Researcher: I have a nanobody to improve against a blue (type 1) copper domain-containing protein from Gammaproteobacteria. Both chains are numbered sequentially from their first residue.
Target sequence: MPNKSRARFITSIFILAFSFGVAQAGEHEIGMAGWEFNPAELTITAGETVVWYNDDDTNHDIAFEIEFENAPTLEKPHKVRSTKRYAMTFNQPGIYRYTCKIHRDYDMKGVIIVKEADK
Starting nanobody: QVQLQESGGGLVQAGGSLRLSCAASGNISSDYRAGWYRQAPGKERELVAGIKNEDRTKYADSVKGRFTISRDNAKNTVYLQMNSLKPEDTAVYYCAVILVLSVNPYRAVIYWGQGTQVTVSS

Modelled complex:
Amino acid sequence: MPNKSRARFITSIFILAFSFGVAQAGEHEIGMAGWEFNPAELTITAGETVVWYNDDDTNHDIAFEIEFENAPTLEKPHKVRSTKRYAMTFNQPGIYRYTCKIHRDYDMKGVIIVKEADK
Amino acid sequence: QVQLQESGGGLVQAGGSLRLSCAASGNISSDYRAGWYRQAPGKERELVAGIKNEDRTKYADSVKGRFTISRDNAKNTVYLQMNSLKPEDTAVYYCAVILVLSVNPYRAVIYWGQGTQVTVSS
Repeated sequence: MPNKSRARFITSIFILAFSFGVAQAGEHEIGMAGWEFNPAELTITAGETVVWYNDDDTNHDIAFEIEFENAPTLEKPHKVRSTKRYAMTFNQPGIYRYTCKIHRDYDMKGVIIVKEADK
Repeated sequence: QVQLQESGGGLVQAGGSLRLSCAASGNISSDYRAGWYRQAPGKERELVAGIKNEDRTKYADSVKGRFTISRDNAKNTVYLQMNSLKPEDTAVYYCAVILVLSVNPYRAVIYWGQGTQVTVSS
């Protein structure tokens, strides 16, 4: 098989690939069930991707506190319907706080800490 | 695997009280999360109250101060005490138990009860 820069392409739509615990390099999972993001705090390296999975029977959304790139915001949150997922690649180091706007009264929030890519 | 049996619903006058119970049976860990949801006709199901590890609780703003979620881990039973009921509280109430997957601790499975009707008359 050829190389390899494709790890970033595995993205929004197809996922049926249950490769027996083989996580894709640079890809991290966050579950959404019962008013929580799990894990609520996640540290990644710049260039890595986060995938949120809605394990609930109800909707959740994702809204970042600050504007960056095309990220969803409190004014325009991204709804993740039951059994669906949402993915983002974080290219810049920083601390990215977000919330489920639907469940703000439950303090349903998370943070992505993005470290510099280091050699 | 996990079965939930709800009880305690019914008809009550505004200002009254009800206590819902949800008994969980089957293979359930002692470190489960649970919640009460409700669904009025024509509306989406909404989370009303949740209880998680270390008995931390959360409530919808519409029920804070009136509803209390609790549990008895020896009986694997979750309760919702509903005081000062209003007609707006009329709905089918569902119990849910949330278990974290052992092979992927970031993902979860939710088990649902069949629902119990609460009707608050004015």
Where does the nanobody sit?

Modeller: On a strand and loop of the target running from Glu29 to Pro39, with Trp35 exposed in the middle, plus an acidic patch at Asp55, Asp56 and Asp57 and a short helical stretch at Asp105 and Tyr106. The binder's Arg33 and Lys52 form salt bridges with the target's Glu36, and its Arg107 forms one with Asp55. Lys58 covers Trp35 and Tyr106. Nobody has measured binding here: the structures and the effects of every mutation alike come out of a prediction model.

Researcher: The first candidate is Arg33Tyr/Lys58Ile/Asn104Arg/Tyr106Phe, across CDR1, CDR2 and CDR3. Up, down or flat?

Modeller: Down, by prediction, so the starting design remains the incumbent. In that design Lys58 hydrogen-bonds to the backbone of the target's Tyr106, Asn104 hydrogen-bonds to Glu29, and Tyr106 of the binder lies against Asn38 and Pro39. The candidate's modelled placement is too uncertain to read new contacts from. One plausible contributor is Ile58, whose side chain cannot hydrogen-bond as lysine's does, but the four mutations are not separated.

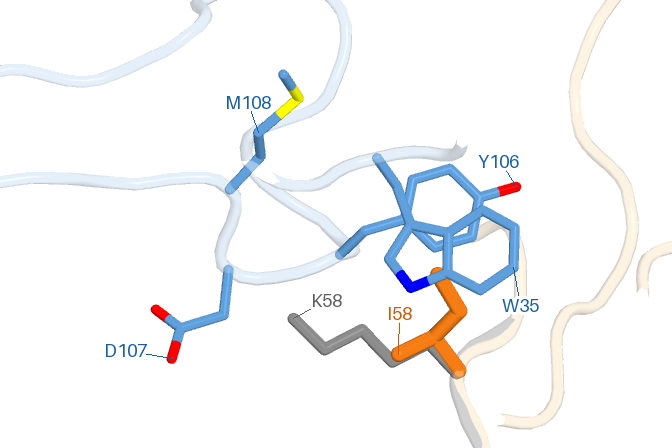
Lys58Ile, with the old side chain in gray, the new one in orange and the target's Trp35, Tyr106, Asp107 and Met108 in blue, the variant being laid onto the earlier design's pose. These views use one predicted model apiece and draw its polar contacts as dashes; only those that persist from model to model count as bonds in the text.

Researcher: Next, Arg33Tyr/Gly35Ile/Tyr106Ser/Ile110Ser. Is this the better binder?

Modeller: No, it is predicted to be comparable, and the incumbent stays. Tyr33 gives up the salt bridge but still rests on Glu36. Ile35 now covers the target's Trp35, which Gly35 only grazed. Ser106 keeps the backbone pairing with Gly31 and loses the packing on Asn38 and Pro39, while Ser110 swaps contact with Asp56 for a hydrogen bond to the backbone of Asp55. Gains and losses may simply offset each other.

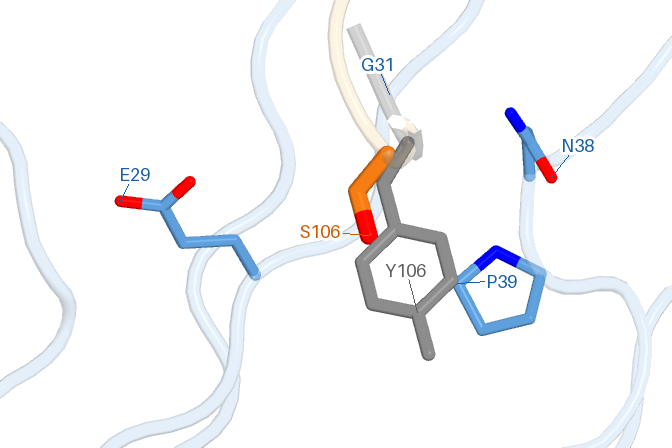
Tyr106Ser beside the target's Glu29, Gly31, Asn38 and Pro39.

Researcher: Does Arg33Ile/Val100Tyr/Tyr106Asn/Val109Tyr tend to improve or spoil binding?

Modeller: It is predicted to improve it, by a large margin, and all four mutations enter the incumbent. Ile33 trades the salt bridge with Glu36 for packing on Trp35. Tyr100, where valine had no lasting contact, hydrogen-bonds to Glu36 and packs on Asn38. Asn106 still lies on Asn38 and Pro39, and its side chain now hydrogen-bonds to the backbone of Glu29. Tyr109 makes no steady contact. The greasy match between Ile33 and Trp35 may help, but the gain belongs to the group.

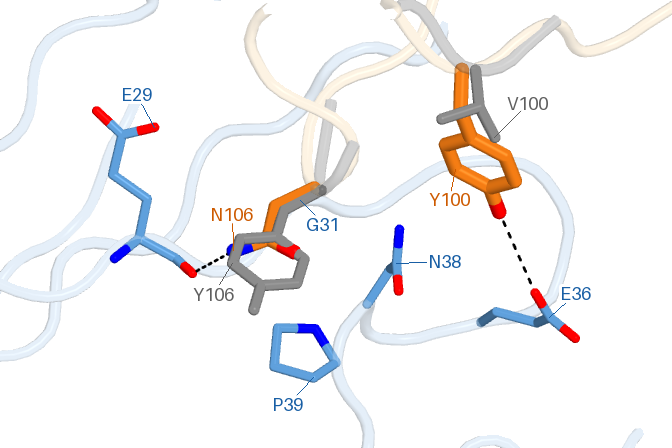
Tyr106Asn and Val100Tyr near the target's Glu29, Gly31, Glu36, Asn38 and Pro39, with the old binder laid onto the new pose.

Researcher: Now a single mutation in CDR3, Ala108Phe. True or false: it outperforms the incumbent?

Modeller: True, it is predicted to outperform it, and Phe108 is carried forward. Ala108 offered only a backbone hydrogen bond to Asp55. Phe108 keeps that bond and adds a broad surface against Gly31, Met32, Ala33, Asn38 and Asp55. Some neighbouring contacts are lost, including Leu47 on Trp35, yet the prediction still rises. The likely reason is that a large aromatic ring fills space alanine left empty.

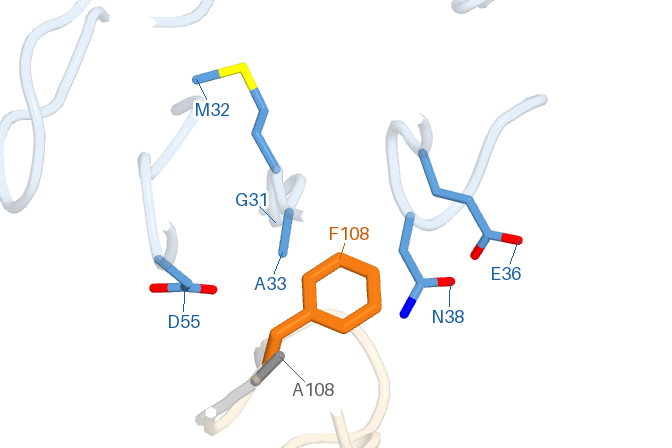
Ala108Phe against the target's Gly31, Met32, Ala33, Glu36, Asn38 and Asp55.

Researcher: If we swap in Ile98Thr/Asn104Val/Phe108Trp, does the binder hold on any differently?

Modeller: Yes, it is predicted to lose its hold, and badly; the incumbent stays. Before the change, Ile98 lightly touches Ala33 and Gly34, Asn104 hydrogen-bonds to Glu29, and Phe108 makes its broad contact. The candidate has no trustworthy modelled placement, so its new contacts can't be described. Val104 cannot replace asparagine's side-chain hydrogen bond, which may contribute, though the three mutations can't be told apart.

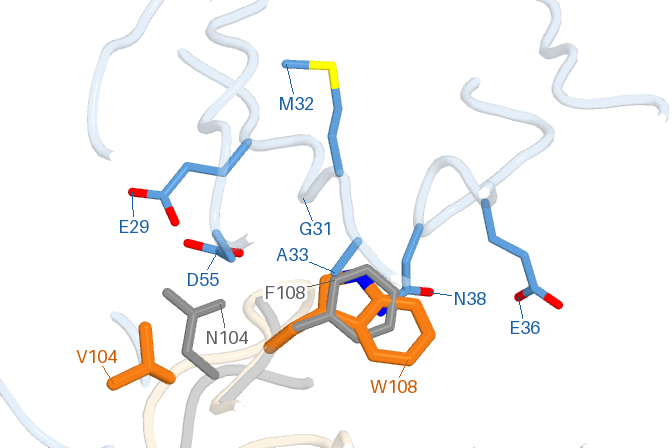
Phe108Trp and Asn104Val with the target's Glu29, Gly31, Met32, Ala33, Glu36, Asn38 and Asp55.

Researcher: Asn104Gly alone, then. Likely to gain or lose affinity?

Modeller: Likely to lose affinity, according to the model, so Asn104 stays. Gly104 merely grazes Glu29, where asparagine had a hydrogen bond. The binder also shifts on the target: Ile33 comes off Trp35, Tyr37 comes off Thr58, and Leu47 loses its backbone hydrogen bond to Tyr106, while Leu47 and Ala60 now pack on Trp35. Glycine has no side chain to hold Glu29, which probably accounts for part of the drop.

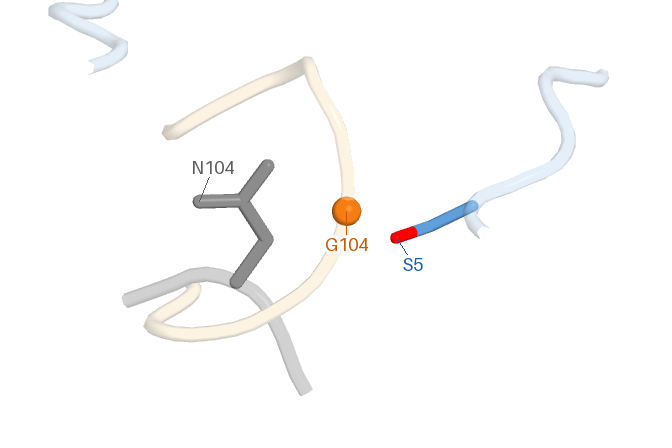
Asn104Gly, with the old binder laid onto the new pose and the target's Ser5 drawn.

Researcher: Tyr59Gly/Asn106Leu/Ile110Val: up, down or flat?

Modeller: Flat, by prediction, and none of the three is kept. Residue 59 has only faint contact with Asp105 and Tyr106 either way. Leu106 loses the side-chain hydrogen bond to the backbone of Glu29, but keeps its backbone pairing with Gly31 and its packing on Pro39, and gains a backbone hydrogen bond to Asn38. Val110 has a weaker grip on Asp56 than isoleucine. The backbone contacts at 106 survive the change of side chain, which may be why so little is lost.

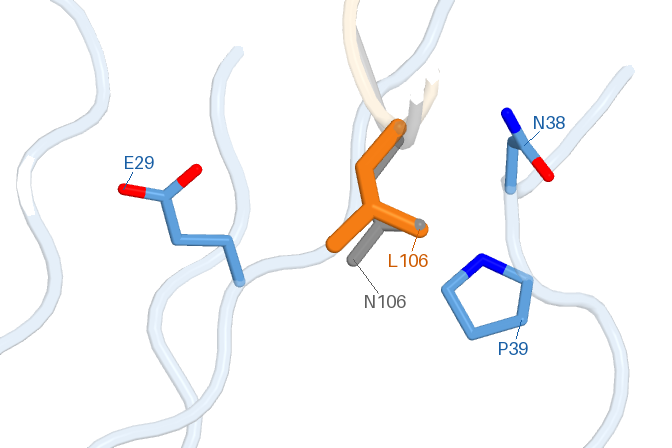
Asn106Leu beside the target's Glu29, Asn38 and Pro39.

Researcher: Ser102Pro/Val103Gly/Ile110Met, all in CDR3. Is this the better binder?

Modeller: Yes, it is predicted to be better, and all three mutations join the incumbent. Residues 102 and 103 make no steady contact before or after. Met110 packs on Asp56, as isoleucine did. Around them, Leu47 settles on Trp35, Ile98 on Ala33 and Phe108 on Glu36, while Tyr37 loses its contacts with Asp56. The loop may be settling into a better fit, but this candidate doesn't show which mutation matters.

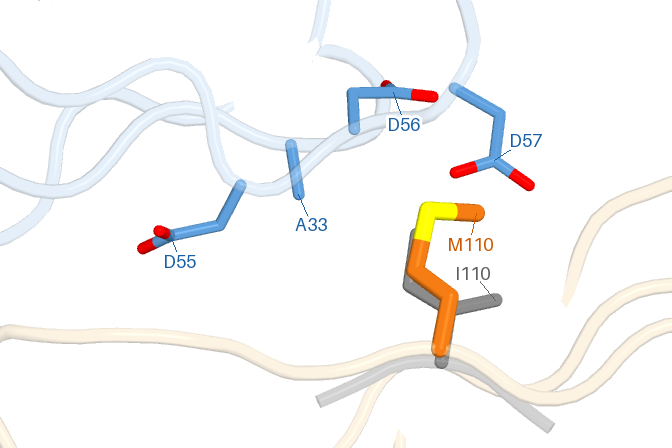
Ile110Met near the target's Ala33, Asp55, Asp56 and Asp57.

Researcher: Tyr100Phe removes one hydroxyl. Does it improve or spoil binding?

Modeller: It is expected to spoil it, so Tyr100 stays. The contacts don't explain why. In the incumbent Tyr100 only brushes Asn38, whereas Phe100 packs on it and Met110 gains contact with Ala33. Losing the polar hydroxyl could matter in a way the contacts miss.

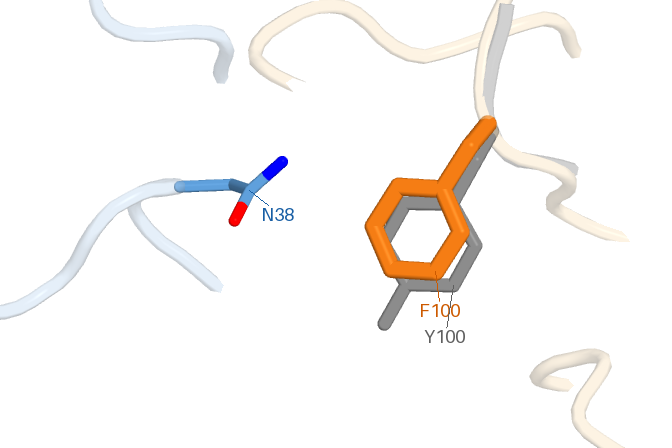
Tyr100Phe beside the target's Asn38.

Researcher: True or false: Ile51Phe/Lys58Tyr/Ile98Phe/Phe108His outperforms the incumbent?

Modeller: False; it is predicted to underperform by a wide margin, and the incumbent is unchanged. His108 keeps the backbone hydrogen bond to Asp55 but loses all the packing phenylalanine had. Tyr58 still covers Trp35 and Tyr106 without the hydrogen bond to the Tyr106 backbone. Phe98 adds contact with Asp56, and Phe51 loses a faint touch on Trp35. Histidine is smaller and more polar than phenylalanine, a likely handicap at 108, although four mutations changed together.

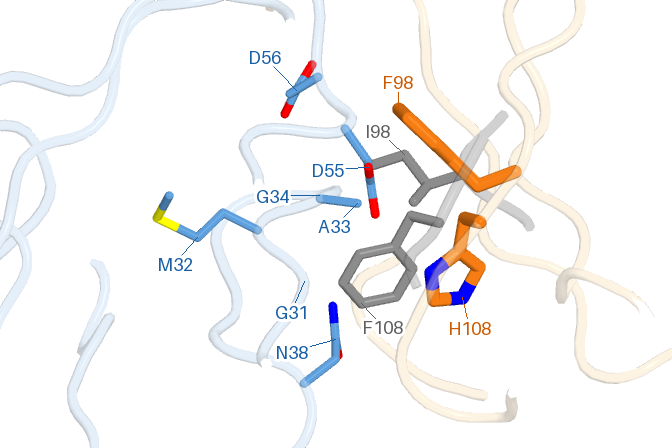
Phe108His and Ile98Phe with the target's Gly31, Met32, Ala33, Gly34, Asn38, Asp55 and Asp56.

Researcher: Put isoleucine back with Met110Ile, leaving Pro102 and Gly103 in place. Does the hold change?

Modeller: Yes, the binder is predicted to lose some hold, so Met110 stays. Both side chains pack on Asp56. With isoleucine, Ile98 loses Ala33 and Phe108 loses Glu36, while Tyr37 regains Asp56 and Arg45 forms a salt bridge with Asp57. Methionine's longer, more flexible side chain may suit the spot better. This isolates a benefit for methionine in this loop, though not the roles of Pro102 and Gly103.

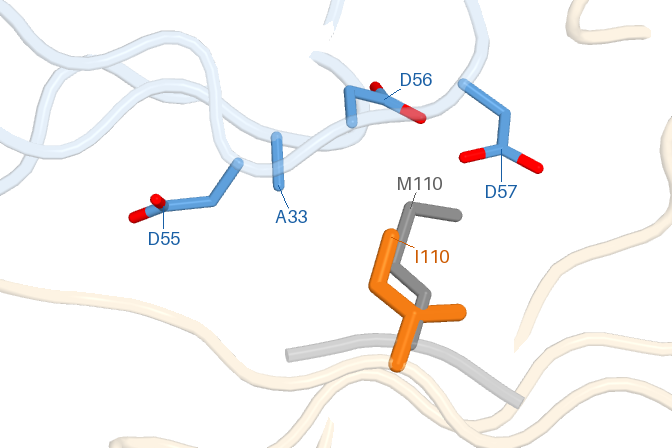
Met110Ile near the target's Ala33, Asp55, Asp56 and Asp57.

Researcher: Ile51Met/Lys52Tyr/Arg107Tyr/Met110Trp: gain or lose affinity?

Modeller: Likely to lose affinity, with a large predicted drop; the incumbent stays. Lys52 holds Glu36 through a salt bridge, and Arg107 does the same with Glu29 and Asp55 while packing on Tyr53. No reliable placement emerges for the candidate. Two positive charges that face acidic residues are gone, a probable cause, but the blame can't be divided.

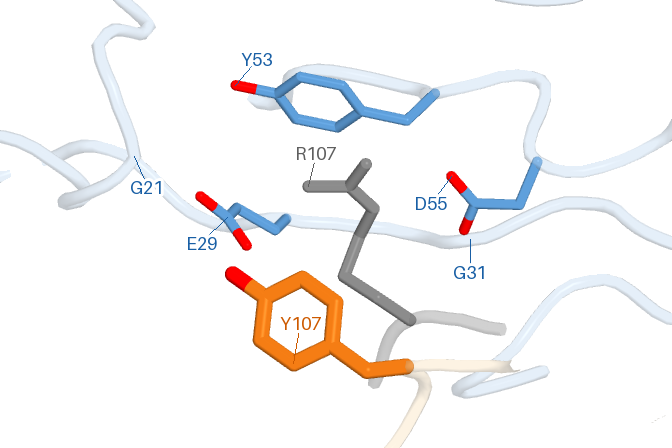
Arg107Tyr with the target's Gly21, Glu29, Gly31, Tyr53 and Asp55, the variant laid onto the earlier design's pose.

Researcher: Lys52Glu/Tyr59Glu/Arg107Lys/Phe108Trp: up, down or flat?

Modeller: Down, and far down by prediction, so nothing is carried forward. Again the modelled placement is too unsure to give new contacts. In the incumbent, Lys52 pairs with Glu36 and Tyr59 sits lightly by Asp105 and Tyr106. Glutamate at both positions puts negative charge near acidic target residues, where repulsion is likely. How much Lys107 or Trp108 adds is unknown.

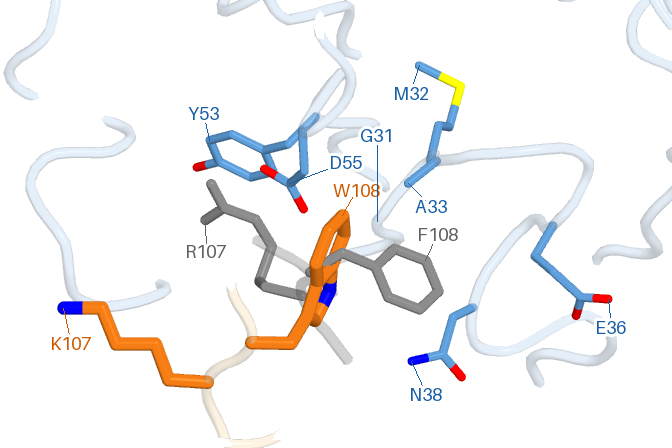
Phe108Trp and Arg107Lys with the target's Gly31, Met32, Ala33, Glu36, Asn38, Tyr53 and Asp55, the variant laid onto the earlier design's pose.

Researcher: Gly50Asp/Ile51Gly/Phe108Arg. Is this the better binder?

Modeller: No, it is predicted to be far worse, and the incumbent holds. Gly50 and Ile51 only skim Trp35, while Phe108 spreads over Gly31, Met32, Ala33, Glu36, Asn38 and Asp55. The candidate's own contacts can't be read with confidence. Replacing an aromatic ring with a charged chain probably costs much of that packing, even with acidic residues nearby, but the mutations at 50 and 51 could share the blame.

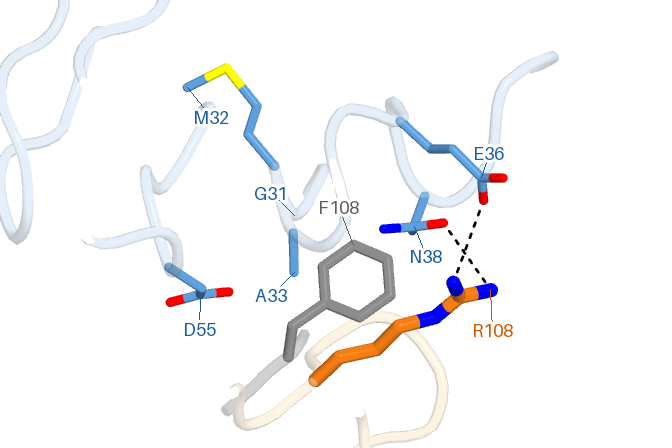
Phe108Arg against the target's Gly31, Met32, Ala33, Glu36, Asn38 and Asp55.

Researcher: And Ala34Val/Lys52Arg/Lys58Glu/Ile98Leu: improve or spoil?

Modeller: It is predicted to spoil binding badly, and the incumbent stands. Arg52 keeps the salt bridge with Glu36 and adds packing on Trp35. Leu98 still packs on Ala33, and Val34 only grazes Trp35, as alanine did. Glu58 still covers Trp35 and Tyr106 but loses the hydrogen bond to the Tyr106 backbone. It also brings negative charge close to Asp105 and Asp107, the most plausible problem, though not an isolated one.

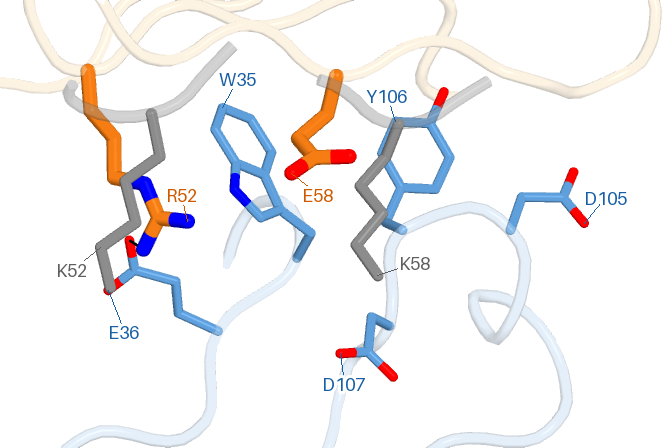
Lys58Glu and Lys52Arg with the target's Trp35, Glu36, Asp105, Tyr106 and Asp107.

Researcher: So which design comes out on top?

Modeller: The one carrying Arg33Ile/Val100Tyr/Ser102Pro/Val103Gly/Tyr106Asn/Ala108Phe/Val109Tyr/Ile110Met, predicted to bind far better than the start.
Best design: QVQLQESGGGLVQAGGSLRLSCAASGNISSDYIAGWYRQAPGKERELVAGIKNEDRTKYADSVKGRFTISRDNAKNTVYLQMNSLKPEDTAVYYCAVILYLPGNPNRFYMYWGQGTQVTVSS

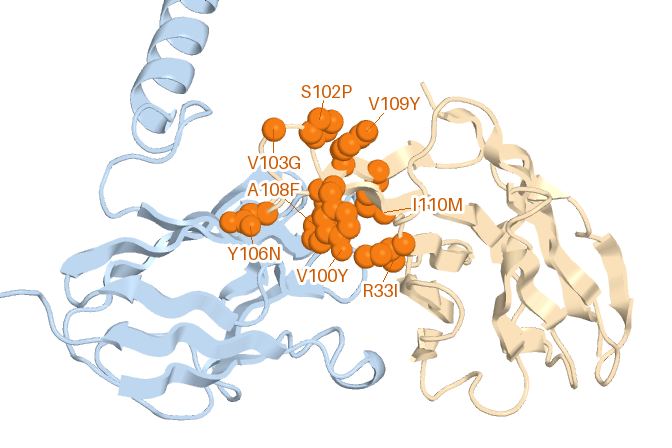
The whole complex, with the target in pale blue, the binder in pale orange and the side chains that differ from the start as orange spheres.

Researcher: What does this target want from a binder?

Modeller: The predictions favor a large aromatic at 108, lying over the strand from Gly31 to Ala33. Phenylalanine beats alanine there on its own, while tryptophan, histidine and arginine appear only in groups that fall far behind. They favor asparagine at 104, holding Glu29; glycine alone is worse. Methionine at 110 beats isoleucine alone, and tyrosine at 100 beats phenylalanine alone, for reasons the contacts leave open.

Other lessons are less certain because mutations came together. Isoleucine at 33, against Trp35, belongs to a large gain. Lysine at 58 looks worth keeping, since isoleucine, tyrosine and glutamate all sit in losing groups. So do the replacements for Lys52 and Arg107, whose positive charges meet Glu36, Glu29 and Asp55; even the charge-keeping swaps, Lys52Arg and Arg107Lys, appear only in losing groups. Position 106 seems more forgiving, as serine and leucine both come in groups predicted to be level.

What to avoid is added negative charge facing Glu36 or Asp105, and giving up the aromatic packing at 108 for a polar or charged side chain.